# Design review: a minibinder for a hemerythrin-like protein

The target was a hemerythrin-like domain-containing protein from Pseudomonadota, possibly a single domain of it, and the binder had 87 residues.

Target sequence: MDDRPQFISEFLVGIPLIDQEHRQLVDIAGDIYDSLGSNEVTAQAAARSAAARLLAYTVTHFASEEALMEAAGYPELEAHRQLHQQLLHQANDMAMRAELGDQYVPGDLSHFIYVWLVKHIQAQDKRFGEFMAARKD

Starting design: ELERIARSLKERMIRALEYAAENVPPELFFAVLAAAVEMAREEGYEELGRGKEAEKIVEEVKSLLADKGLSDEERVEKVKEYLRRLQ

Folding the sequences together gives this model.
């Protein structure tokens, strides 16, 4: 019933490095989605791996994005950092639950990554992309 | 532009590790580091991840995190100090 997560054009923000990192996050989401049809043991092992991968990509992506925002003088940088902290806290909690074998993590992680992609990318990262496009450099 | 980004890949790796040290709980930090190395290998960053300097950084971070004589917070603090010296 539910479609496998796919990268759609609405996720593009117009900054090649950031767009590439967003594609990597969609790949993680797809791997978790693929595991949901597996037995419980396999799905939980995939969730532990994906949660660690999510954290690794998240810290890389947030560090890259914040560095670019700082270099560009983005006025909303501090507000954006706060949103990053909220997402990172949730990702940390998810990874800790996965390490403890929480049976609901495979589904919760899939849902969290999807919301992360939609709410953060389309609402917040897109705003940074628009700021960069409006600059005359 | 792409050339400028490529020239800063080491700097971005250091920033990402520092970001993780400040924001990821110590209990998870080693798992995150291991995952990041594995993903870099899978995604074709092997030359950058196998670069002499990058390998040194990863191995030193692993060594600092393995020091059981220190608390988790102390180990993370030493990682942050090490990364700062590289800048």
């Amino acid at each position: 019933m539910d479609d496998r997560p796919q990268f759609i054009s609405e996720f593009l923000v117009g900054i090649p490095l950031i767009d590439q990192e967003h594609r990597q996050l969609v790949d993680i989401a797809g791997d978790i989605y693929d595991s949901l049809g597996s037995n419980e043991v396999t799905a939980q092992a995939a969730a532990r791996s994906a949660a660690a991968r999510l954290l690794a990509y998240t810290v890389t992506h947030f560090a890259s994005e914040e560095a670019l925002m700082e270099a560009a003088g983005y006025p909303e940088l501090e507000a954006h950092r706060q949103l990053h902290q909220q997402l990172l806290h949730q990702a940390n909690d998810m990874a800790m639950r996965a390490e403890l074998g929480d049976q609901y993590v495979p589904g919760d992680l899939s849902h969290f990554i999807y919301v992360w992609l939609v709410k953060h990318i389309q609402a917040q990262d897109k705003r940074f992309g628009e700021f960069m496009a409006a600059r005359k450099d | 532009e792409l050339e400028r980004i490529a020239r800063s890949l080491k700097e971005r790796m250091i920033r990402a590790l520092e970001y993780a040290a400040e924001n990821v709980p110590p209990e998870l930090f080693f798992a995150v580091l291991a995952a990041a190395v594995e993903m870099a290998r899978e995604e074709g960053y092997e030359e950058l991840g196998r670069g002499k300097e990058a390998e040194k950084i990863v191995e030193e971070v692993k060594s600092l995190l393995a020091d059981k004589g220190l608390s988790d917070e102390e180990r993370v603090e030493k990682v942050k100090e090490y990364l700062r010296r590289l800048q």

All structures and binding changes described here were predicted by computation, and none was observed experimentally.

The starting design lay with its first two helices against a helical face of the target. On binder helix 1, Arg15 rested on target Ala63 and Ala67, while Tyr19 covered target Val59, Phe62 and Ala63 and hydrogen-bonded to Glu66. On binder helix 2, Leu28 met target Leu55, Asn92, Ala95 and Met96, Val32 met target Leu55 and Ala56, and Met39 lay across target Arg53, Ala56 and Tyr57.

Every mutation was made in the binder, and each trial was compared with the working design, the best one up to that point.

## Trial 1: S8M

With S8M introduced, binding was predicted to stay about the same. Neither serine nor the longer methionine made lasting contact with the target from this helix 1 position, and the mutation was not kept.

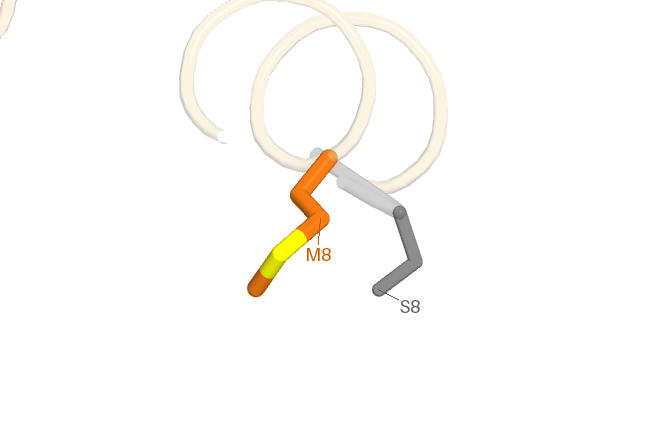
S8M, with no target residue near enough to draw; close-ups show the old side chain in gray, the new one in orange and target residues in blue. Here and below, any dashes link polar atoms that lie close in one sampled model; the discussion ignores those that don't recur across predictions.

## Trial 2: V24Y and L28K

Scoring V24Y with L28K suggested far poorer binding. Binder Val24, in a loop, and Leu28 had both touched target Leu55, but the variant could not be placed reliably. A bulky ring and a charge may have suited this mostly nonpolar patch badly. The pair was dropped.

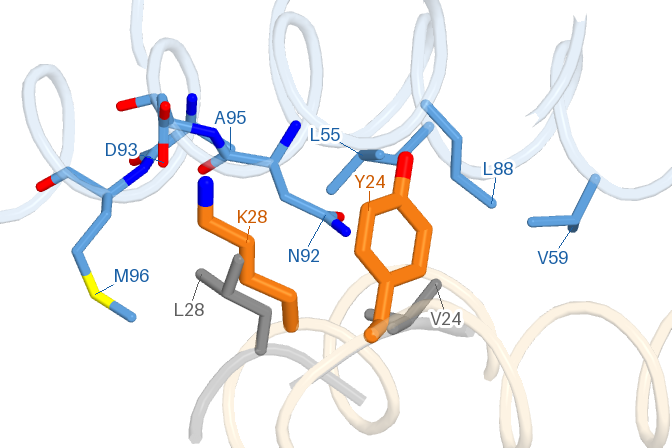
V24Y and L28K laid onto the earlier pose, near target Leu55, Asn92, Ala95 and Met96.

## Trial 3: A31K and L48F

The A31K and L48F variant was scored against the working design, and its predicted binding was judged better. Binder Ala31 had only grazed target Ala52, whereas the lysine reached target Glu99 and formed a salt bridge. Loop position 48 made no stable contact before or after. The charge pair was the visible explanation, although a contribution from the phenylalanine could not be excluded. Both mutations were carried forward.

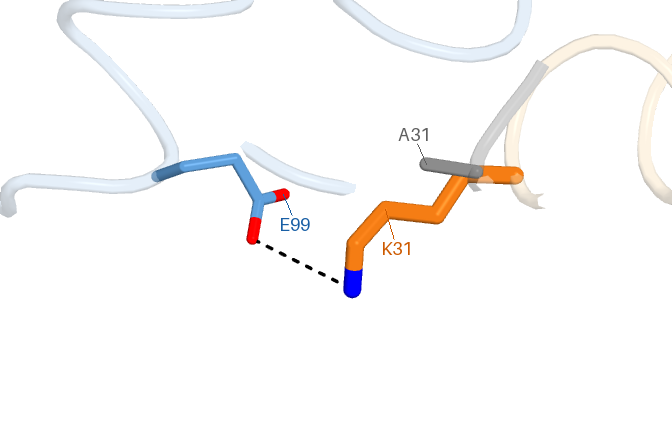
A31K beside target Glu99.

## Trial 4: L28V and M39R

Swapped into the working design, L28V and M39R severely impaired predicted binding. Binder Leu28 had rested on target Ala95 and Met96, and Met39 on target Gln24, Arg53 and Tyr57. No dependable bound arrangement emerged for the variant. Valine shortened the reach at position 28, and the new arginine may have been repelled by target Arg53. Neither was retained.

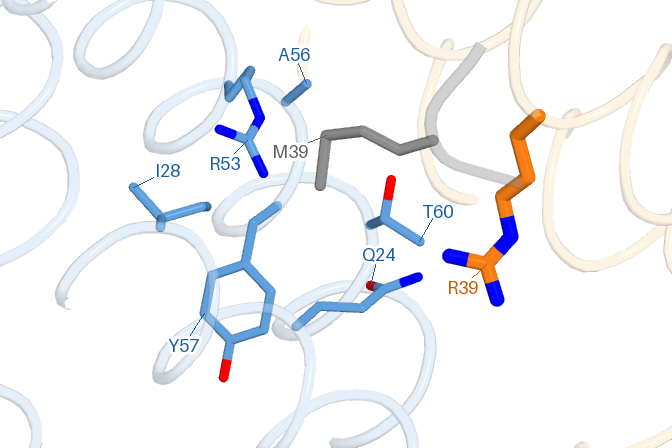
M39R laid onto the earlier pose, near target Gln24, Arg53 and Tyr57.

## Trial 5: S8M and L9I

When S8M and L9I were introduced together, binding was predicted to improve. The binder settled differently, and two positions that had been idle joined the interface. Binder Met8 lay on target Ala67, Glu70 and Ala71, and Ile9 on target Ala63 and Ser64. Binder Arg12 gained a salt bridge to target Glu66, while Tyr19 left target Val59.

Alanines leave a shallow surface that larger nonpolar side chains can cover, which plausibly explained the gain. S8M alone had changed little in the starting design, so its contacts seemed to depend on Ile9, the trial 3 mutations, or both. The pair entered the working design.

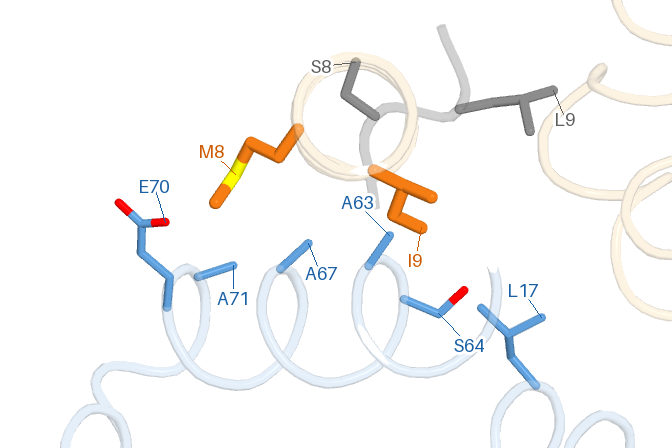
S8M and L9I, with the old binder laid onto the new pose, near target Ala63, Ser64, Ala67, Glu70 and Ala71.

## Trial 6: K31L and E42L

Scoring K31L with E42L pointed to much poorer binding. Binder Leu31 touched target Ala52 but could not replace the salt bridge to Glu99. In the binder's loop, Glu42 had brushed target Gln24, and Leu42 found no partner. The binder also moved, pulling Ile5 off target Leu68 and Ala71, and Met8 off target Ala67. Losing the charge pair may have allowed that movement. Both mutations were discarded.

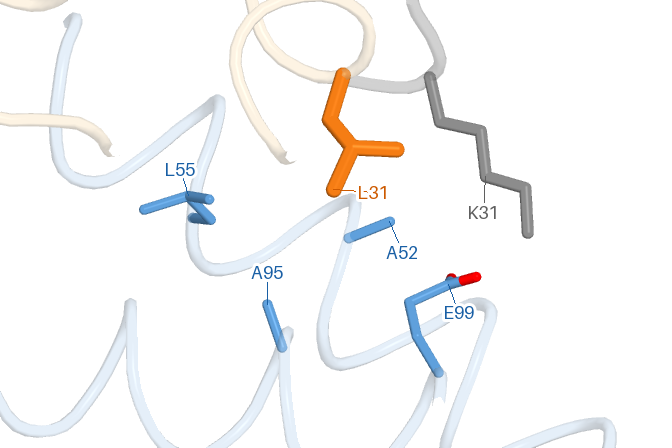
K31L near target Ala52 and Glu99.

## Trial 7: E1D and K56E

Compared with the working design, the E1D and K56E variant was predicted to bind better. Binder Glu1 had only skimmed target Ala71, Asp1 made no lasting contact, and position 56 on binder helix 3 stayed out of the interface. The contacts did not explain the improvement. Both mutations were kept.

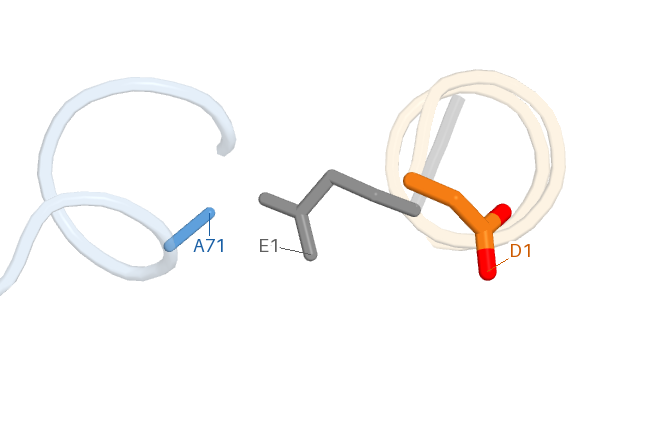
E1D near target Ala71.

## Trial 8: I9Q and M39Y

Swapping in I9Q and M39Y sharply reduced predicted binding. Binder Gln9 lost the isoleucine's hold on target Ala63 and Ser64. Binder Tyr39 kept only target Tyr57, where methionine had also reached Gln24, Arg53 and Ala56. The binder slid, and its Ile5 and Met8 gave up contacts. Either the polar amide or the rigid ring could have been responsible, and neither was adopted.

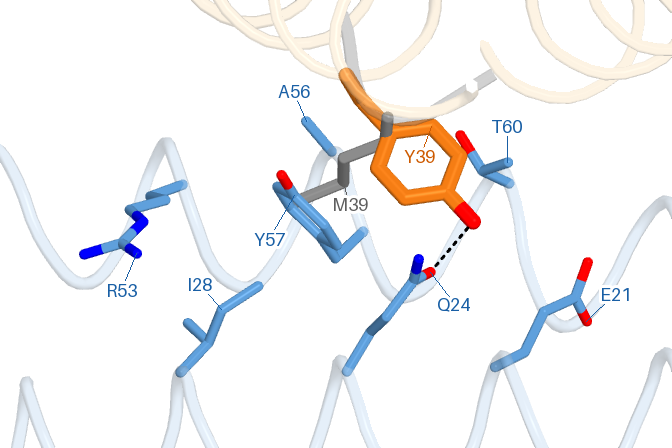
M39Y near target Gln24, Arg53, Ala56 and Tyr57.

## Trial 9: L17V and F48Y

With L17V and F48Y introduced, binding was predicted to weaken greatly. In the working design, binder Leu17 touched target Val59, and binder Phe48 had come to rest on the target's own Leu17. Both contacts vanished as the binder repositioned. Valine may have been too short, or the tyrosine hydroxyl unwelcome beside a nonpolar partner. The working design stood.

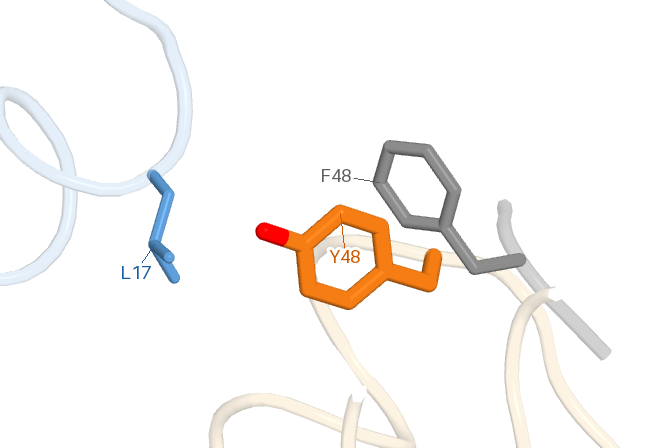
F48Y near target Leu17, with the old binder laid onto the new pose.

## Trial 10: I5K and L28I

Scoring I5K with L28I suggested far weaker binding. Binder Ile5 had covered target Leu68 and Ala71, and the lysine held neither. Position 28 traded target Ala52 for Met96, and binder Met8 and Ile9 lost contacts as the pose changed. A charge on the nonpolar patch was a plausible cause, though isoleucine's different branching could also have mattered. The pair was set aside.

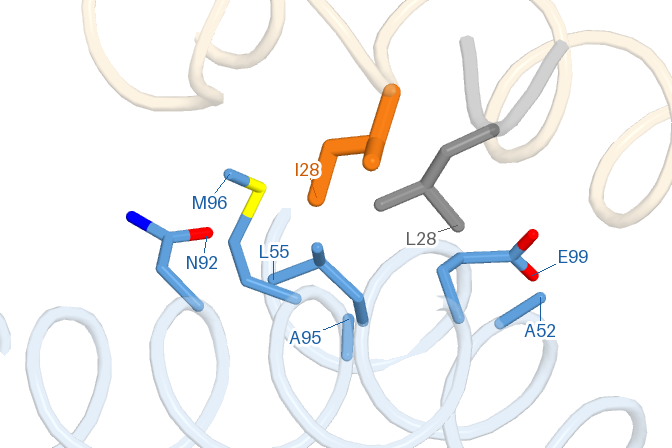
L28I near target Ala52, Ala95 and Met96.

## Trial 11: A36L

The A36L variant was scored against the working design, and its predicted binding came out better. On binder helix 2, Ala36 had sat against target Ala56 and Val59, yet the larger leucine only grazed those residues and Thr60. Nearby, binder Leu28 gained target Glu99 and Ala35 gained target Arg53, while Lys31 came close to the similarly charged target Arg48.

This mutation stood alone and so earned the credit, but its own contacts did not account for the gain. It may have adjusted how helix 2 was seated. It was carried forward.

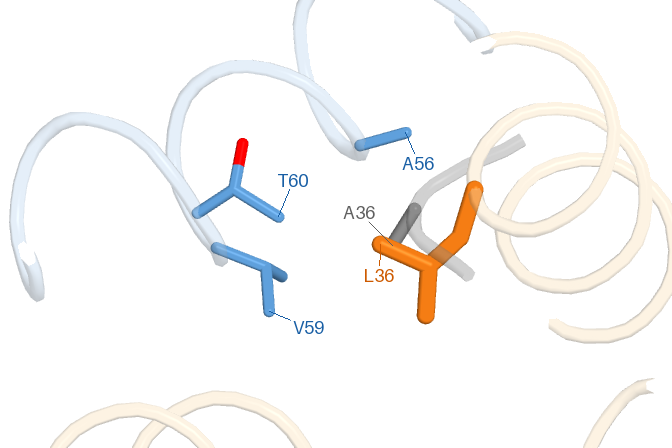
A36L near target Ala56, Val59 and Thr60.

## Trial 12: M8E and E42L

Placed in the working design, M8E and E42L badly impaired predicted binding. Binder Glu8 lost the methionine's contacts with target Ala67, Glu70 and Ala71, perhaps because Glu70 repelled it. Binder Leu42 gave up a hydrogen bond to target Gln24, although it also removed a negative charge near target Asp27. The binder moved, Ile5 and Ile9 lost contacts too, and the pair was dropped.

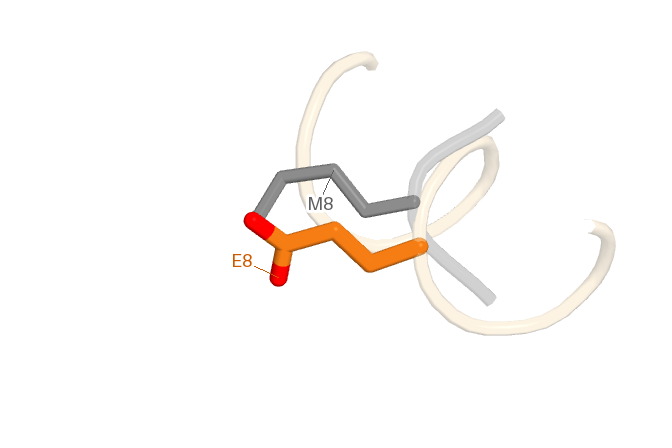
M8E, with the old binder laid onto the new pose and no target residue within drawing distance.

## Trial 13: L28V and K31L

When L28V and K31L were introduced, binding was predicted to fall steeply. Binder Val28 kept target Ala95 and exchanged Glu99 for Met96. Binder Leu31 touched target Glu99 but could not pair with its charge, and the start of helix 1 again lost contacts. Relieving the repulsion from target Arg48 apparently did not compensate. Neither mutation was kept.

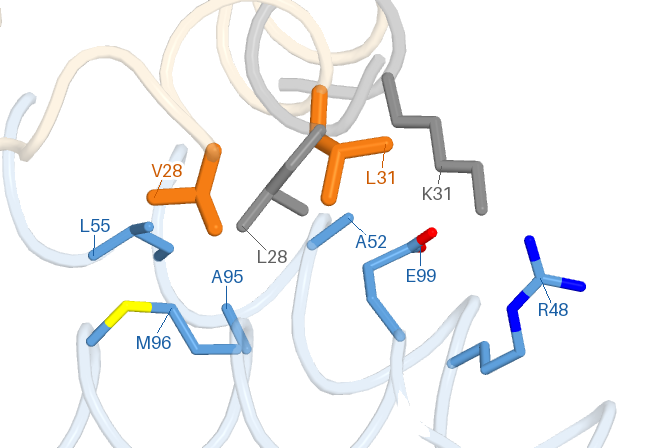
L28V and K31L near target Arg48, Ala95, Met96 and Glu99.

## Trial 14: I9L and Y19F

Scoring I9L with Y19F indicated much poorer binding. Binder Tyr19 had touched only target Leu88, while Phe19 also spread over target Val59, Phe62, Ala63 and Glu66. That broader contact came in a displaced pose, in which binder Leu9 lost target Ala63 and Ser64, and Ile5 and Met8 lost partners as well. Isoleucine's shape may have mattered beyond its hydrophobicity, though the two mutations were not separated. Both were discarded.

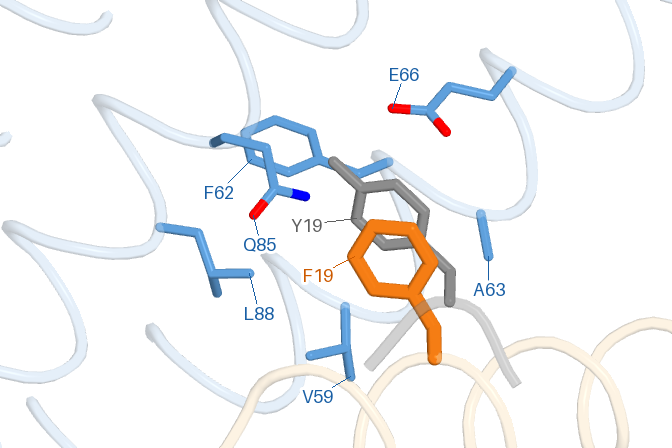
Y19F near target Val59, Phe62, Glu66 and Leu88, with the old binder laid onto the new pose.

## Trial 15: P25R and F48Y

Against the working design, the P25R and F48Y variant was predicted to bind worse. Binder Arg25 kept the proline's contact with target Met96 and added a backbone hydrogen bond with target Asn92. Binder Tyr48, however, lost the phenylalanine's contacts with target Pro16 and Leu17, and the binder shifted. This echo of trial 9 cast suspicion on the tyrosine without isolating it. The pair was not retained.

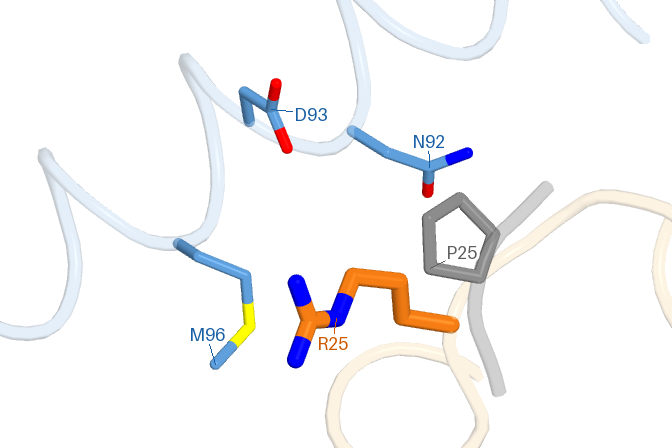
P25R near target Asn92 and Met96, with the old binder laid onto the new pose.

## Trial 16: K31L and F48L

Swapped in together, K31L and F48L greatly weakened predicted binding. Binder Leu31 lay on target Ala52 and Glu99 without a salt bridge, and binder Leu48 no longer reached target Pro16 or Leu17 in the altered pose. Since leucine is also nonpolar, position 48 may have needed the size or flatness of phenylalanine, although K31L could have explained the decline by itself. The working design was unchanged.

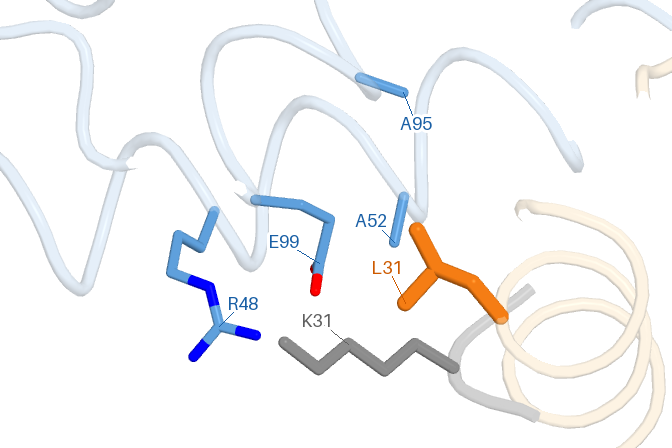
K31L near target Arg48, Ala52 and Glu99.

## Trial 17: I5L and M8V

With I5L and M8V introduced, binding was predicted to drop substantially. Binder Leu5 lost target Leu68 and Ala71, and Val8 lost target Ala67, Glu70 and Ala71. As the binder moved, its Ile9 and Arg12 also left target Ala63. Both replacements were nonpolar, which suggested that this patch depended on shape and reach too. Neither was adopted.

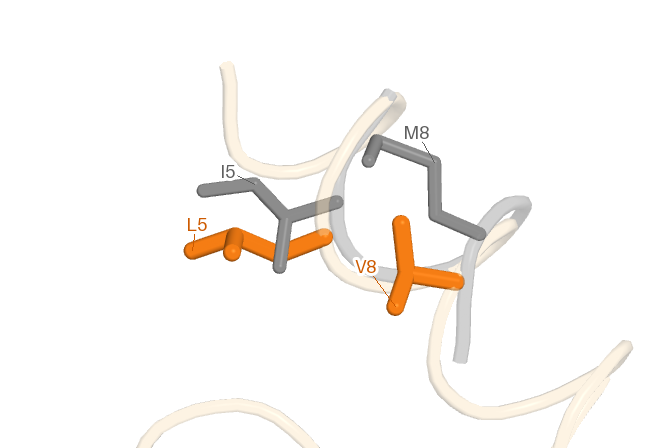
I5L and M8V, with the old binder laid onto the new pose and no target residue close enough to show.

## Trial 18: V32F and M39W

Scoring V32F with M39W suggested far poorer binding. Binder Phe32 kept target Leu55 and Ala56 and added Val59. Binder Trp39 hydrogen-bonded to target Tyr57 and touched Thr60, but gave up Gln24 and Arg53. The added bulk may have levered the binder out of position, since its Ile5 and Met8 again lost contacts. The pair was dropped.

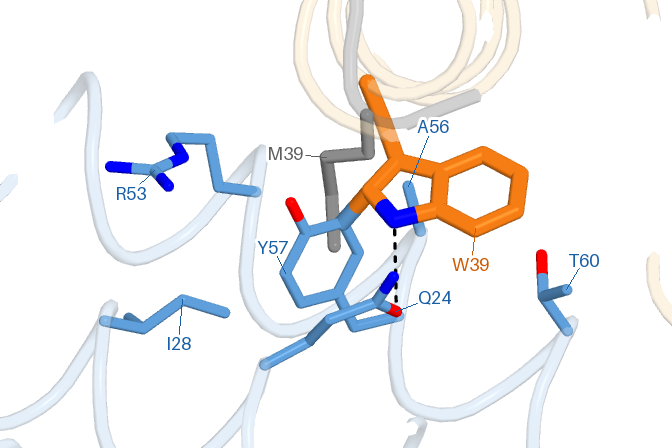
M39W near target Gln24, Arg53, Tyr57 and Thr60.

## The final design

The best design was the one from trial 11, carrying E1D, S8M, L9I, A31K, A36L, L48F and K56E. It was predicted to bind far better than the start, with a confidently modelled interface.

Final design: DLERIARMIKERMIRALEYAAENVPPELFFKVLAALVEMAREEGYEEFGRGKEAEEIVEEVKSLLADKGLSDEERVEKVKEYLRRLQ

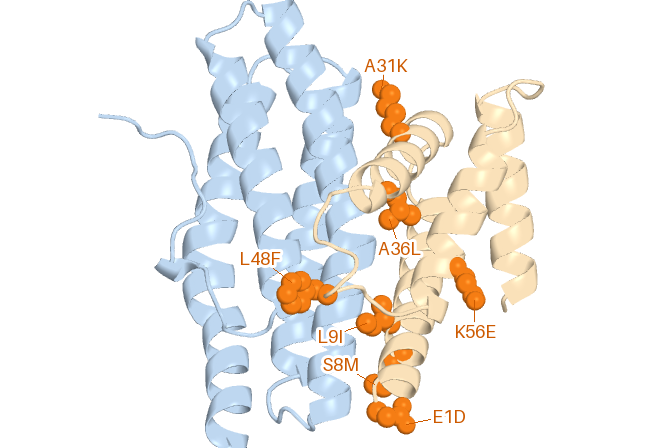
The whole final complex, with the target in pale blue, the binder in pale orange and side chains changed from the start as orange spheres.

## What this target wants from a binder

The predictions favored well-fitted nonpolar side chains early in binder helix 1. Ile5, Met8 and Ile9 covered target Ala63, Ser64, Ala67, Leu68 and Ala71, backed by binder Arg12 pairing with target Glu66 and Glu70. Once this patch had formed, every poorer variant lost contacts there, often as binder Tyr19 returned to target Val59.

On helix 2, they favored leucine at 28 against target Ala95, lysine at 31 paired with target Glu99, a compact valine at 32, leucine at 36, and flexible methionine at 39 across target Gln24, Arg53 and Tyr57. In the following binder loop, Glu42 hydrogen-bonded to target Gln24, Phe48 covered target Pro16 and Leu17, and Arg50 paired with target Glu21.

The predictions argued against charged, polar or reshaped side chains at binder positions 5, 8 and 9, replacing Leu28 or Phe48, leucine at 31 or 42, and arginine or aromatic rings at 39. These warnings all came from paired mutations, so each remained an inference. Extra contacts at one residue did not pay off in the models when the start of helix 1 lost its hold.